Interviewer: The target is a STAS domain-containing protein: MTNTSLPRIEKHGAVHVLRSSGPLRSETAVPLDELTSRTMTGNTPAVIVDLTDTPLIDGSGLEWLSELSERCCHRGGCVRLCNVNELCADILRITGVGARIESFTDLTRALGSFA

The starting design is a 67-residue minibinder: SLEEAVRQFREFARRFDRKRYRRRPIIDVEEDDDGNLELLVTFPPDDDDDDDDDDDAETVRIRIENQ

Modelled complex:
């Protein structure tokens, strides 16, 4: 198998949990964005991006997160992150993206934030 | 290791904070055939780029080894 990045979206109630494997970059973000666009229909999108298997985020990944967050907020929803490793957290901080998108230690806590 | 990459990133981030860059850094990732990752952080220049003495942009490379 040569597939190293398989995008997944799971629904937990009204919340969509997005996950892929490998660095969050164009190669992983584009398929994930396409899947998200086909799956998420409706108002007030509630999205969690689960970064458990994401060792790094590059500029393309940061742009995708920012654009996803803006689209969700424009429609009355939001994007939240979970399982962010220390390096990704520092990248989010220094680029400013982390100031706009709230992070949680694990999926359970992120899900609880939408309660 | 991830801990060493964090330490290296934070050392260069301290320079970023002290210089008060007006623009956010550019982040790129490169991956070799063995799966090793390299983080490239570019601090863009925030001044006019009017002469040949404008080597303000700085790119830092931080390697993250996969075992």
């Amino acid at each position: 198998m040569t597939n190293t990045s398989l995008p997944r979206i799971e629904k937990h109630g009204a919340v969509h949990v997005l996950r892929s494997s490998g660095p969050l970059r164009s190669e992983t973000a584009v398929p994930l964005d396409e899947l998200t666009s086909r799956t998420m229909t409706g108002n007030t999108p509630a999205v969690i991006v689960d970064l458990t298997d994401t060792p790094l985020i590059d500029g393309s990944g940061l742009e995708w997160l920012s654009e996803l967050s803006e689209r969700c907020c424009h429609r009355g929803g939001c994007v939240r992150l979970c399982n962010v490793n220390e390096l990704c957290a520092d990248i989010l901080r220094i680029t400013g993206v982390g100031a706009r998108i709230e992070s949680f230690t694990d999926l359970t806590r992120a899900l609880g934030s939408f309660a | 290791s991830l801990e060493e990459a964090v330490r290296q990133f934070r050392e260069f981030a301290r320079r970023f904070d002290r210089k008060r860059y007006r623009r956010r850094p550019i982040i790129d990732v490169e991956e070799d055939d063995d799966g090793n990752l390299e983080l490239l952080v570019t601090f863009p220049p925030d001044d006019d780029d009017d002469d040949d003495d404008d080597d303000d942009a700085e790119t830092v490379r931080i390697r993250i080894e996969n075992q």

How does it sit on the target?

Designer: The binder's first helix lays V6, F9, R10 and F16 along the target's helical stretch from E86 to I94. On the binder's first strand, I27 makes a backbone hydrogen bond with target G59, and E31 forms a salt bridge with target R25. Binder V29, L37, L39 and I64 gather around L56 in a target loop.

Every structure and outcome here is a computed prediction, plausible but untested by experiment. Each variant adds substitutions to the best binder so far, the template.

Interviewer: Do V6->H, P25->L, L39->Y and F43->M make it a weaker binder?

Designer: Yes, it is predicted to be much weaker. In the template, V6 meets target E86 and L87, P25 and, marginally, F43 meet target I94, and L39 sits among target L56, L87 and I91. Larger, more polar side chains at 6 and 39 may suit this greasy surface poorly, but the variant cannot be placed reliably.

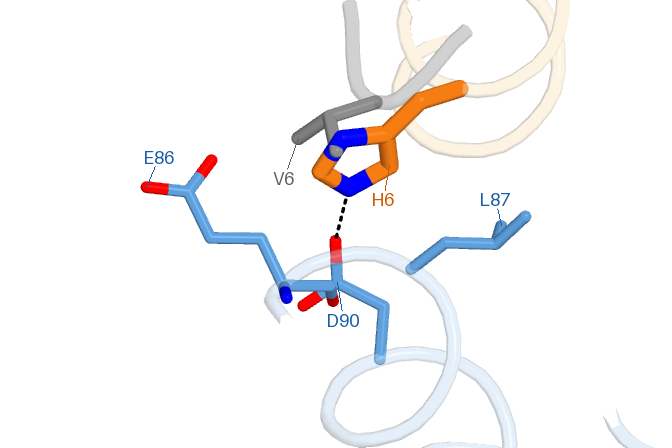
Binder V6->H near target E86, L87 and D90, with the old side chain gray, the new one orange and target residues blue. Dashes in these pictures mark polar contacts in a single prediction; the text goes by what most predictions agree on, which may be fewer bonds.

Interviewer: In which direction do F9->K, D17->Q, I27->V and L37->W push binding?

Designer: Downward, in the prediction, with no dependable bound arrangement. Binder F9 normally covers target L87, D90, I91 and I94, so putting a charge on that mostly hydrophobic patch is a plausible cost. The other substitutions cannot be judged separately.

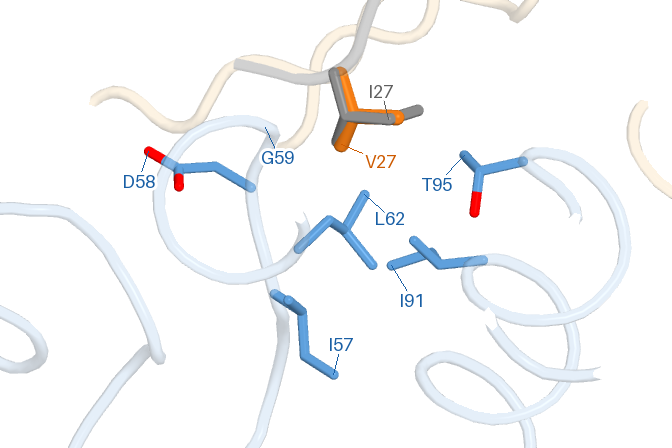
Binder I27->V near target D58, G59, I91 and T95.

Interviewer: Would I regret ordering F9->V, A13->I, E31->D and L37->A?

Designer: Probably; predicted binding gets worse. Three contact side chains shrink: F9 against the target helix, E31 opposite target R25, and L37 against target P23, P55 and L56. Lost reach may be responsible, although the new contacts are too uncertain to describe.

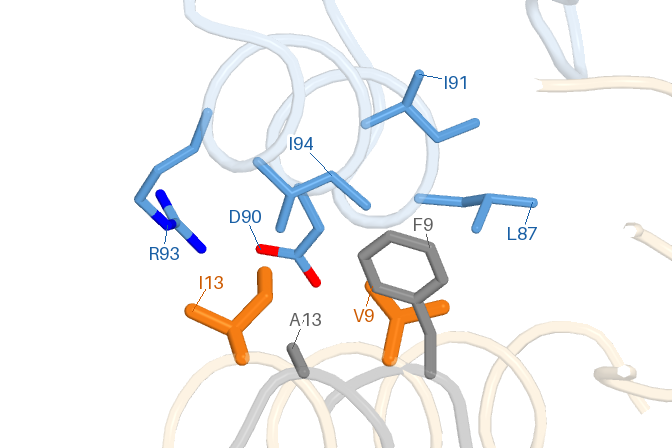
Binder F9->V and A13->I near target L87, D90, I91, R93 and I94.

Interviewer: How do F12->A, V29->T, L37->W and P44->V affect the favourability of binding?

Designer: It is predicted to rise, and this becomes the template. On the first strand, T29 keeps valine's contacts with target L56 and D58 and adds hydrogen bonds to target R25 and D58, plausibly because threonine offers a hydroxyl in a similar shape. On the second strand, W37 lies against target P23, R25 and L56.

Binder positions 12 and 44 make no lasting contact, while the E31 salt bridge and F16's contact with target I94 disappear. T29 and W37 are the likeliest contributors, though neither is isolated.

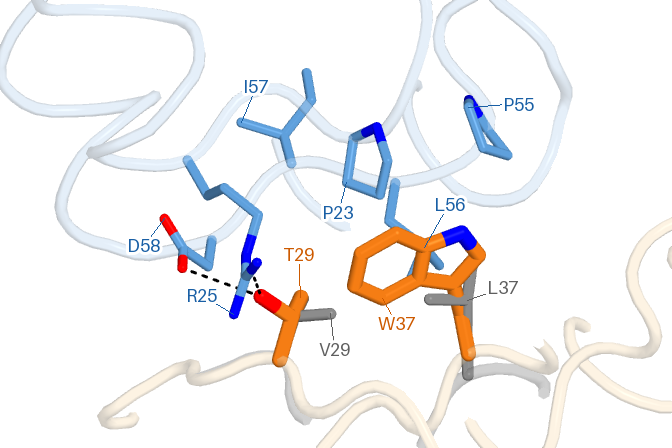
Binder V29->T and L37->W near target P23, R25, L56 and D58.

Interviewer: Hypothetically, would F9->L and I27->Y make binding worse or better?

Designer: Worse, as modelled. Unlike phenylalanine, L9 fails to reach target I91. Y27 keeps the backbone bond and picks up target I91 and T95, but binder L39 loses target L87. Extra bulk on the strand apparently cannot replace the ring on the helix.

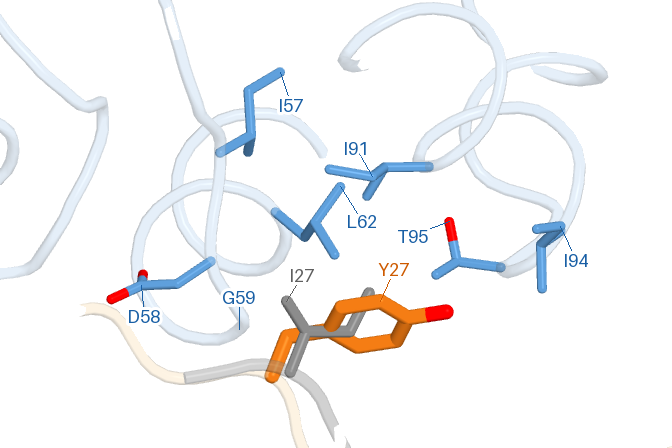
Binder I27->Y near target D58, G59, I91 and T95.

Interviewer: Any binding benefit from F9->G, R10->L, E31->R and L39->Y?

Designer: None; they are a large predicted liability, and no trustworthy complex emerges. Glycine removes F9's ring and may loosen the helix, while leucine cannot make R10's salt bridges with target E86 and D90. Tyrosine may also crowd L39's hydrophobic site. Binder E31 has no stable contact to lose.

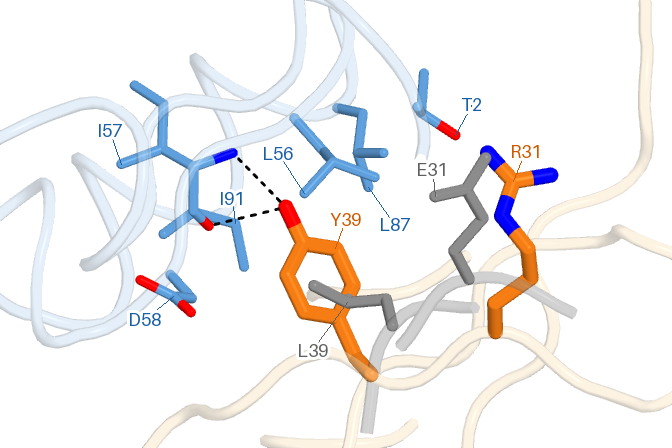
Binder L39->Y and E31->R, with target L56, D58, L87 and I91.

Interviewer: Do L2->N and I64->L weaken binding?

Designer: No, they are expected to strengthen it, and both join the template. On the third strand, L64 retains isoleucine's contacts with target L56 and L87 and also reaches target P55. Near the binder's start, N2 gives up leucine's contacts with target N85 and L87. The different branching at 64 may fit the target loop better, but either substitution could contribute.

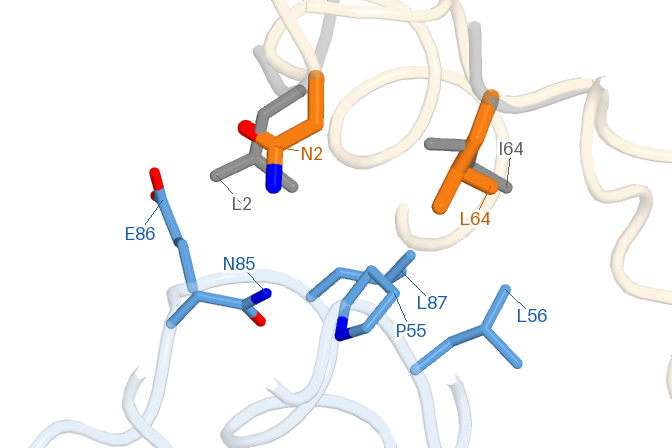
Binder I64->L and L2->N near target P55, L56, N85 and L87.

Interviewer: Which way do I27->V and W37->L move binding?

Designer: Down, by prediction. V27 preserves isoleucine's contacts, whereas L37 keeps target P23 but loses target R25. Binder T29's backbone bond to that arginine also goes, as does L64's contact with target L87. I suspect the broad tryptophan ring helps hold the arginine in position.

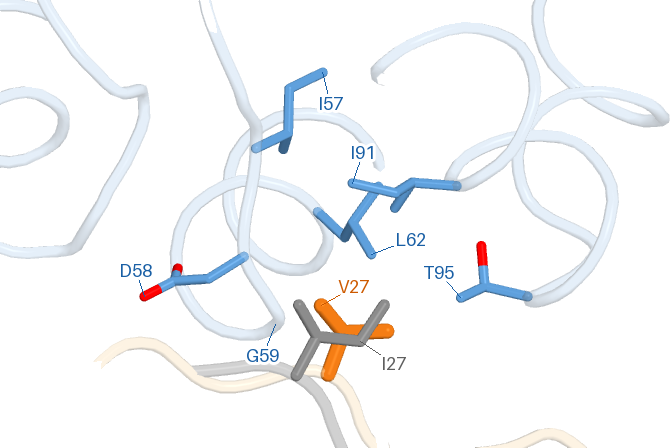
Binder I27->V near target D58, G59 and I91.

Interviewer: Binding-wise, would I be sorry to order R24->H, I27->L, F43->A and L64->K?

Designer: Probably, since computed binding declines. H24 adds hydrogen bonds to the target backbone at I94 and T95, and binder A13 settles against target I94. However, L27 loses target I91, K64 loses target L87, and binder P25 and A43 part from target I94. The lost hydrophobic contact may outweigh the gains.

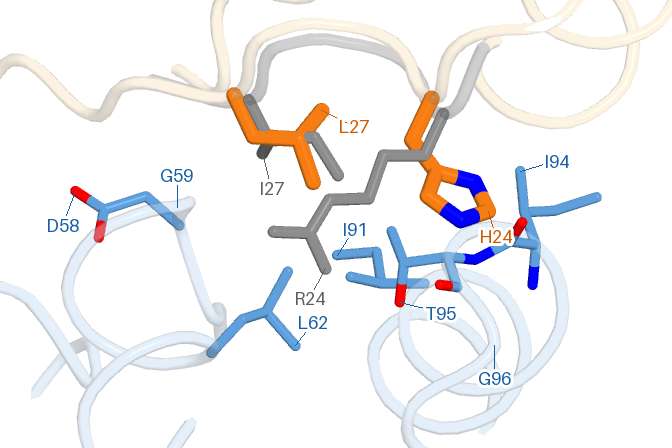
Binder I27->L and R24->H near target D58, G59, I91, I94 and T95.

Interviewer: What do A13->V and I27->L do to the thermodynamics of binding?

Designer: Binding is predicted to become more favourable, so both are carried forward. The contacts don't explain why. V13 only grazes target I94, as alanine does, and L27 keeps its hold on target D58 and G59, while both it and binder L39 lose target I91. Notice that I27->L also appears in the previous variant: a losing combination doesn't condemn each member.

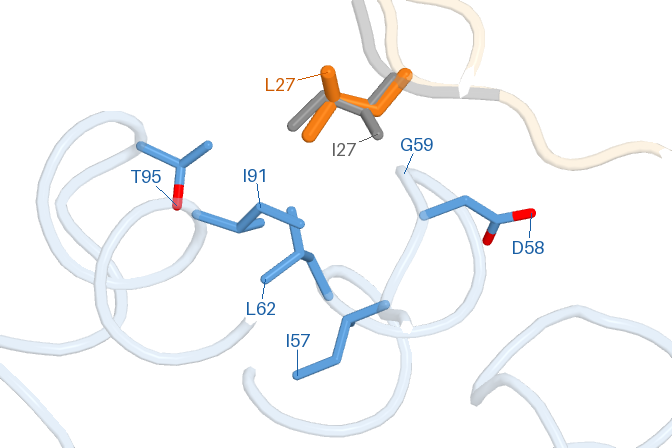
Binder I27->L near target D58, G59 and I91.

Interviewer: Would the binder fare better or worse with V6->Y, R10->N, R24->N and L39->F?

Designer: Far worse, according to the prediction. N10 forfeits the salt bridges to target E86 and D90, Y6 loses target E86, and N24 loses the hydrogen bond to target T95. F39 extends from target L56 to L87 and I91, and binder D17 pairs with target R93, yet binder F9 and L64 lose target I94 and P55 respectively. Lost charge pairing and crowding could both matter.

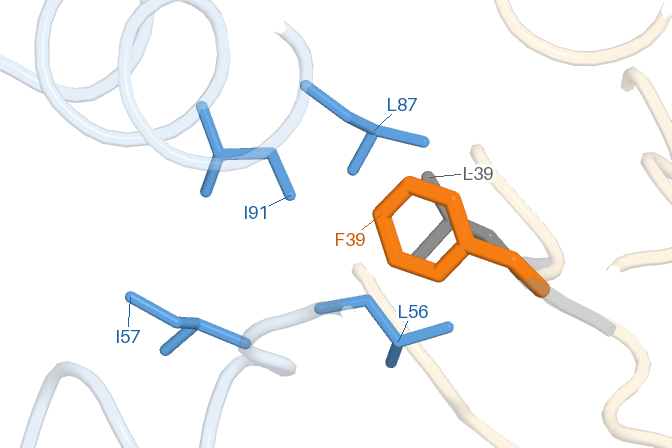
Binder L39->F near target L56, L87 and I91.

Interviewer: Is anything gained from W37->L and L39->F?

Designer: No, modelled binding suffers badly. Leucine at 37 again loses target R25, and T29's backbone bond goes with it. F39 adds target D58 and I91, but touching more residues need not mean fitting better. The drop exceeds that of the earlier W37->L variant, suggesting a ring at 39 carries its own cost.

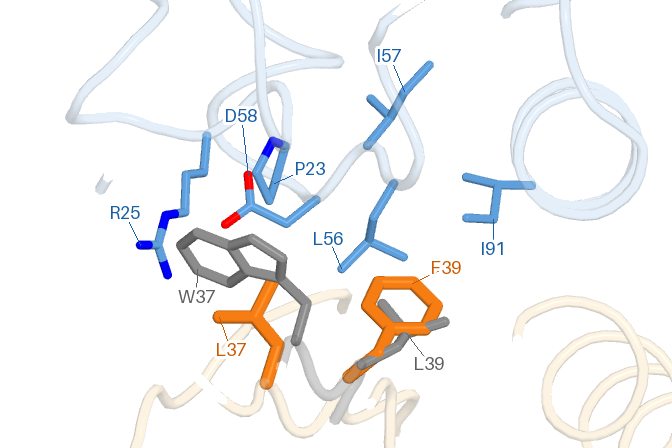
Binder L39->F and W37->L near target P23, R25, L56, D58 and I91.

Interviewer: Is the binder weaker with V6->H, F9->Y, W37->D and L64->V?

Designer: Yes, that is the prediction. H6 gains hydrogen bonds to target E86 and D90, but binder R10 loses its bridge to that glutamate. Y9 loses target I94, V64 loses target P55, and both D37 and the T29 backbone let go of target R25. An opposite charge seems a poor replacement for a ring beside that arginine.

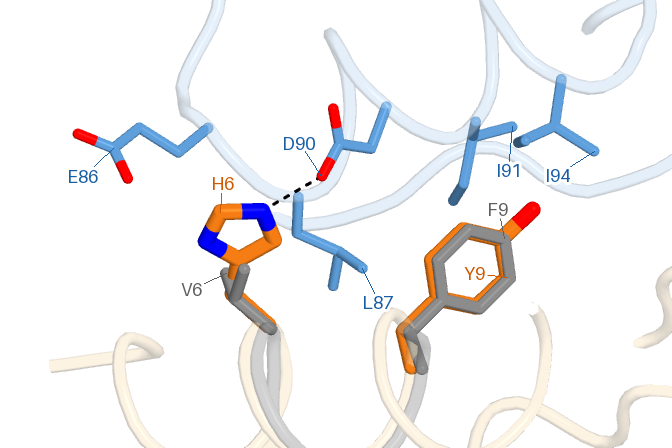
Binder F9->Y and V6->H near target E86, L87, D90, I91 and I94.

Interviewer: Where do R20->G, R24->P, D33->E and E38->V take binding?

Designer: Upward, as computed, making this the template. The contacts offer no clear reason. P24 gives up a hydrogen bond to target T95, binder loop positions 20 and 33 have no persistent partner, and position 38 still only brushes target L56. Binder D28 even approaches the like-charged target D58. Glycine and proline might favour a useful loop shape, but that is conjecture.

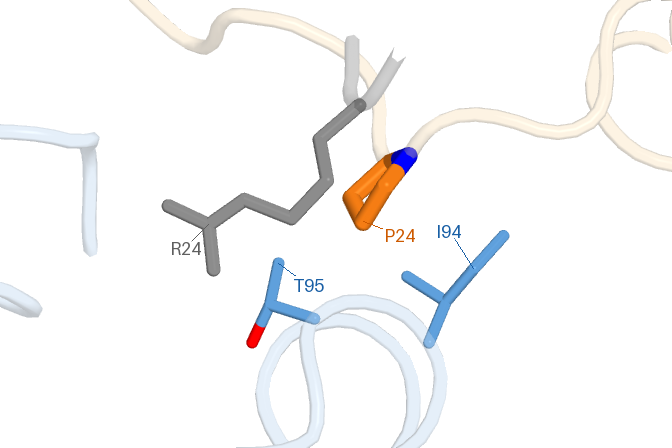
Binder R24->P near target I94 and T95.

Interviewer: Would an order for V13->Y, E31->F, W37->D and L64->V be one to regret?

Designer: Likely so; expected binding is poorer. Y13 rests against target I94, as valine now does, and F31 gains contact with target R25. But D37 loses that arginine, and the shorter V64 loses target P55 and L87. A ring at 31 apparently doesn't compensate.

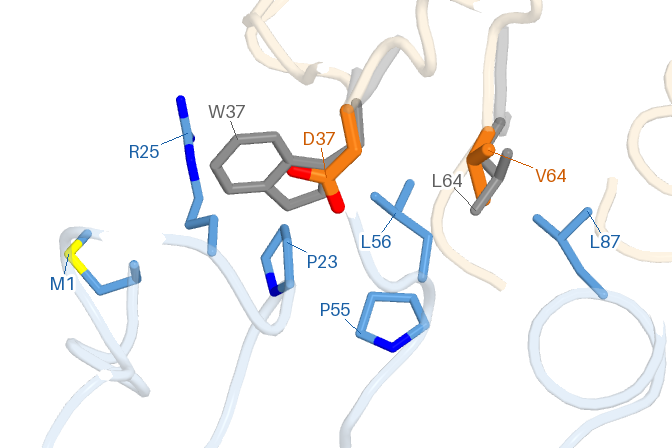
Binder W37->D and L64->V near target P23, R25, P55, L56 and L87.

Interviewer: How does the favourability of binding respond to N2->Q, V13->A, T29->V and D50->G?

Designer: It falls in the prediction. V29 keeps the backbone bond to target R25 but loses the side-chain hydrogen bonds to target R25 and D58, consistent with a useful hydroxyl. A13 retreats from target I94, and binder L64 loses target L87, so the cause may be shared. Q2 gains a hydrogen bond to target N85, while position 50 stays out of the interface.

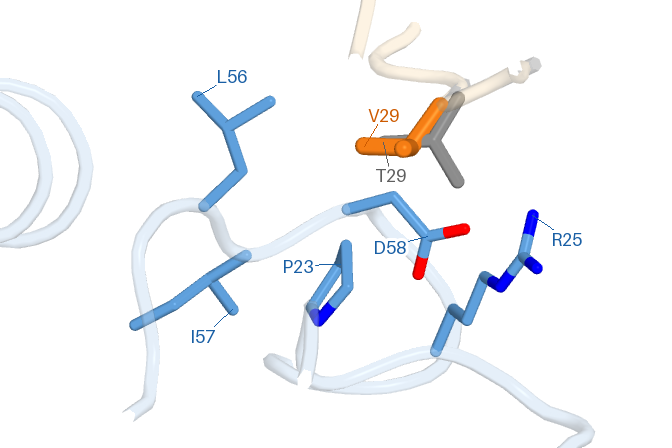
Binder T29->V near target P23, R25, L56 and D58.

Interviewer: Which design comes out best overall?

Designer: The current template, which is predicted to bind far better than the start, with a confidently modelled interface. It carries L2->N, F12->A, A13->V, R20->G, R24->P, I27->L, V29->T, D33->E, L37->W, E38->V, P44->V and I64->L.

Its sequence is: SNEEAVRQFREAVRRFDRKGYRRPPILDTEEDEDGNWVLLVTFVPDDDDDDDDDDDAETVRIRLENQ

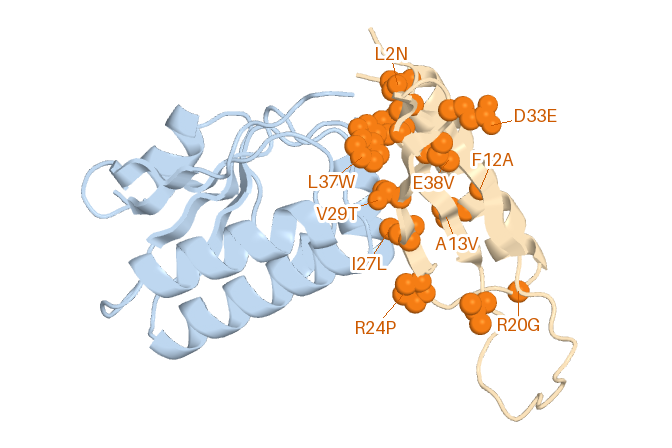
The whole final complex, with the target pale blue, the binder pale orange and side chains that differ from the start as orange spheres.

Interviewer: What does this target want from a binder?

Designer: Substitutions come in groups here, so individual preferences are inferences. Against the target's helical patch of L87, I91 and I94, the predictions favour phenylalanine at binder position 9, supported by compact V6, V13 and P25, with R10 pairing with target E86 and D90.

Along the target loops, they favour an aliphatic residue at binder position 27, its backbone bonded to target G59, and threonine at 29 to hydrogen-bond with target R25 and D58. Tryptophan at 37 covers target P23 and R25, and leucines at 39 and 64 flank target L56.

They argue against replacing binder F9 or R10, shrinking W37, or putting a shorter or charged side chain at 64. Above all, they disfavour an aromatic ring at binder position 39, which appears in every variant with a large predicted loss.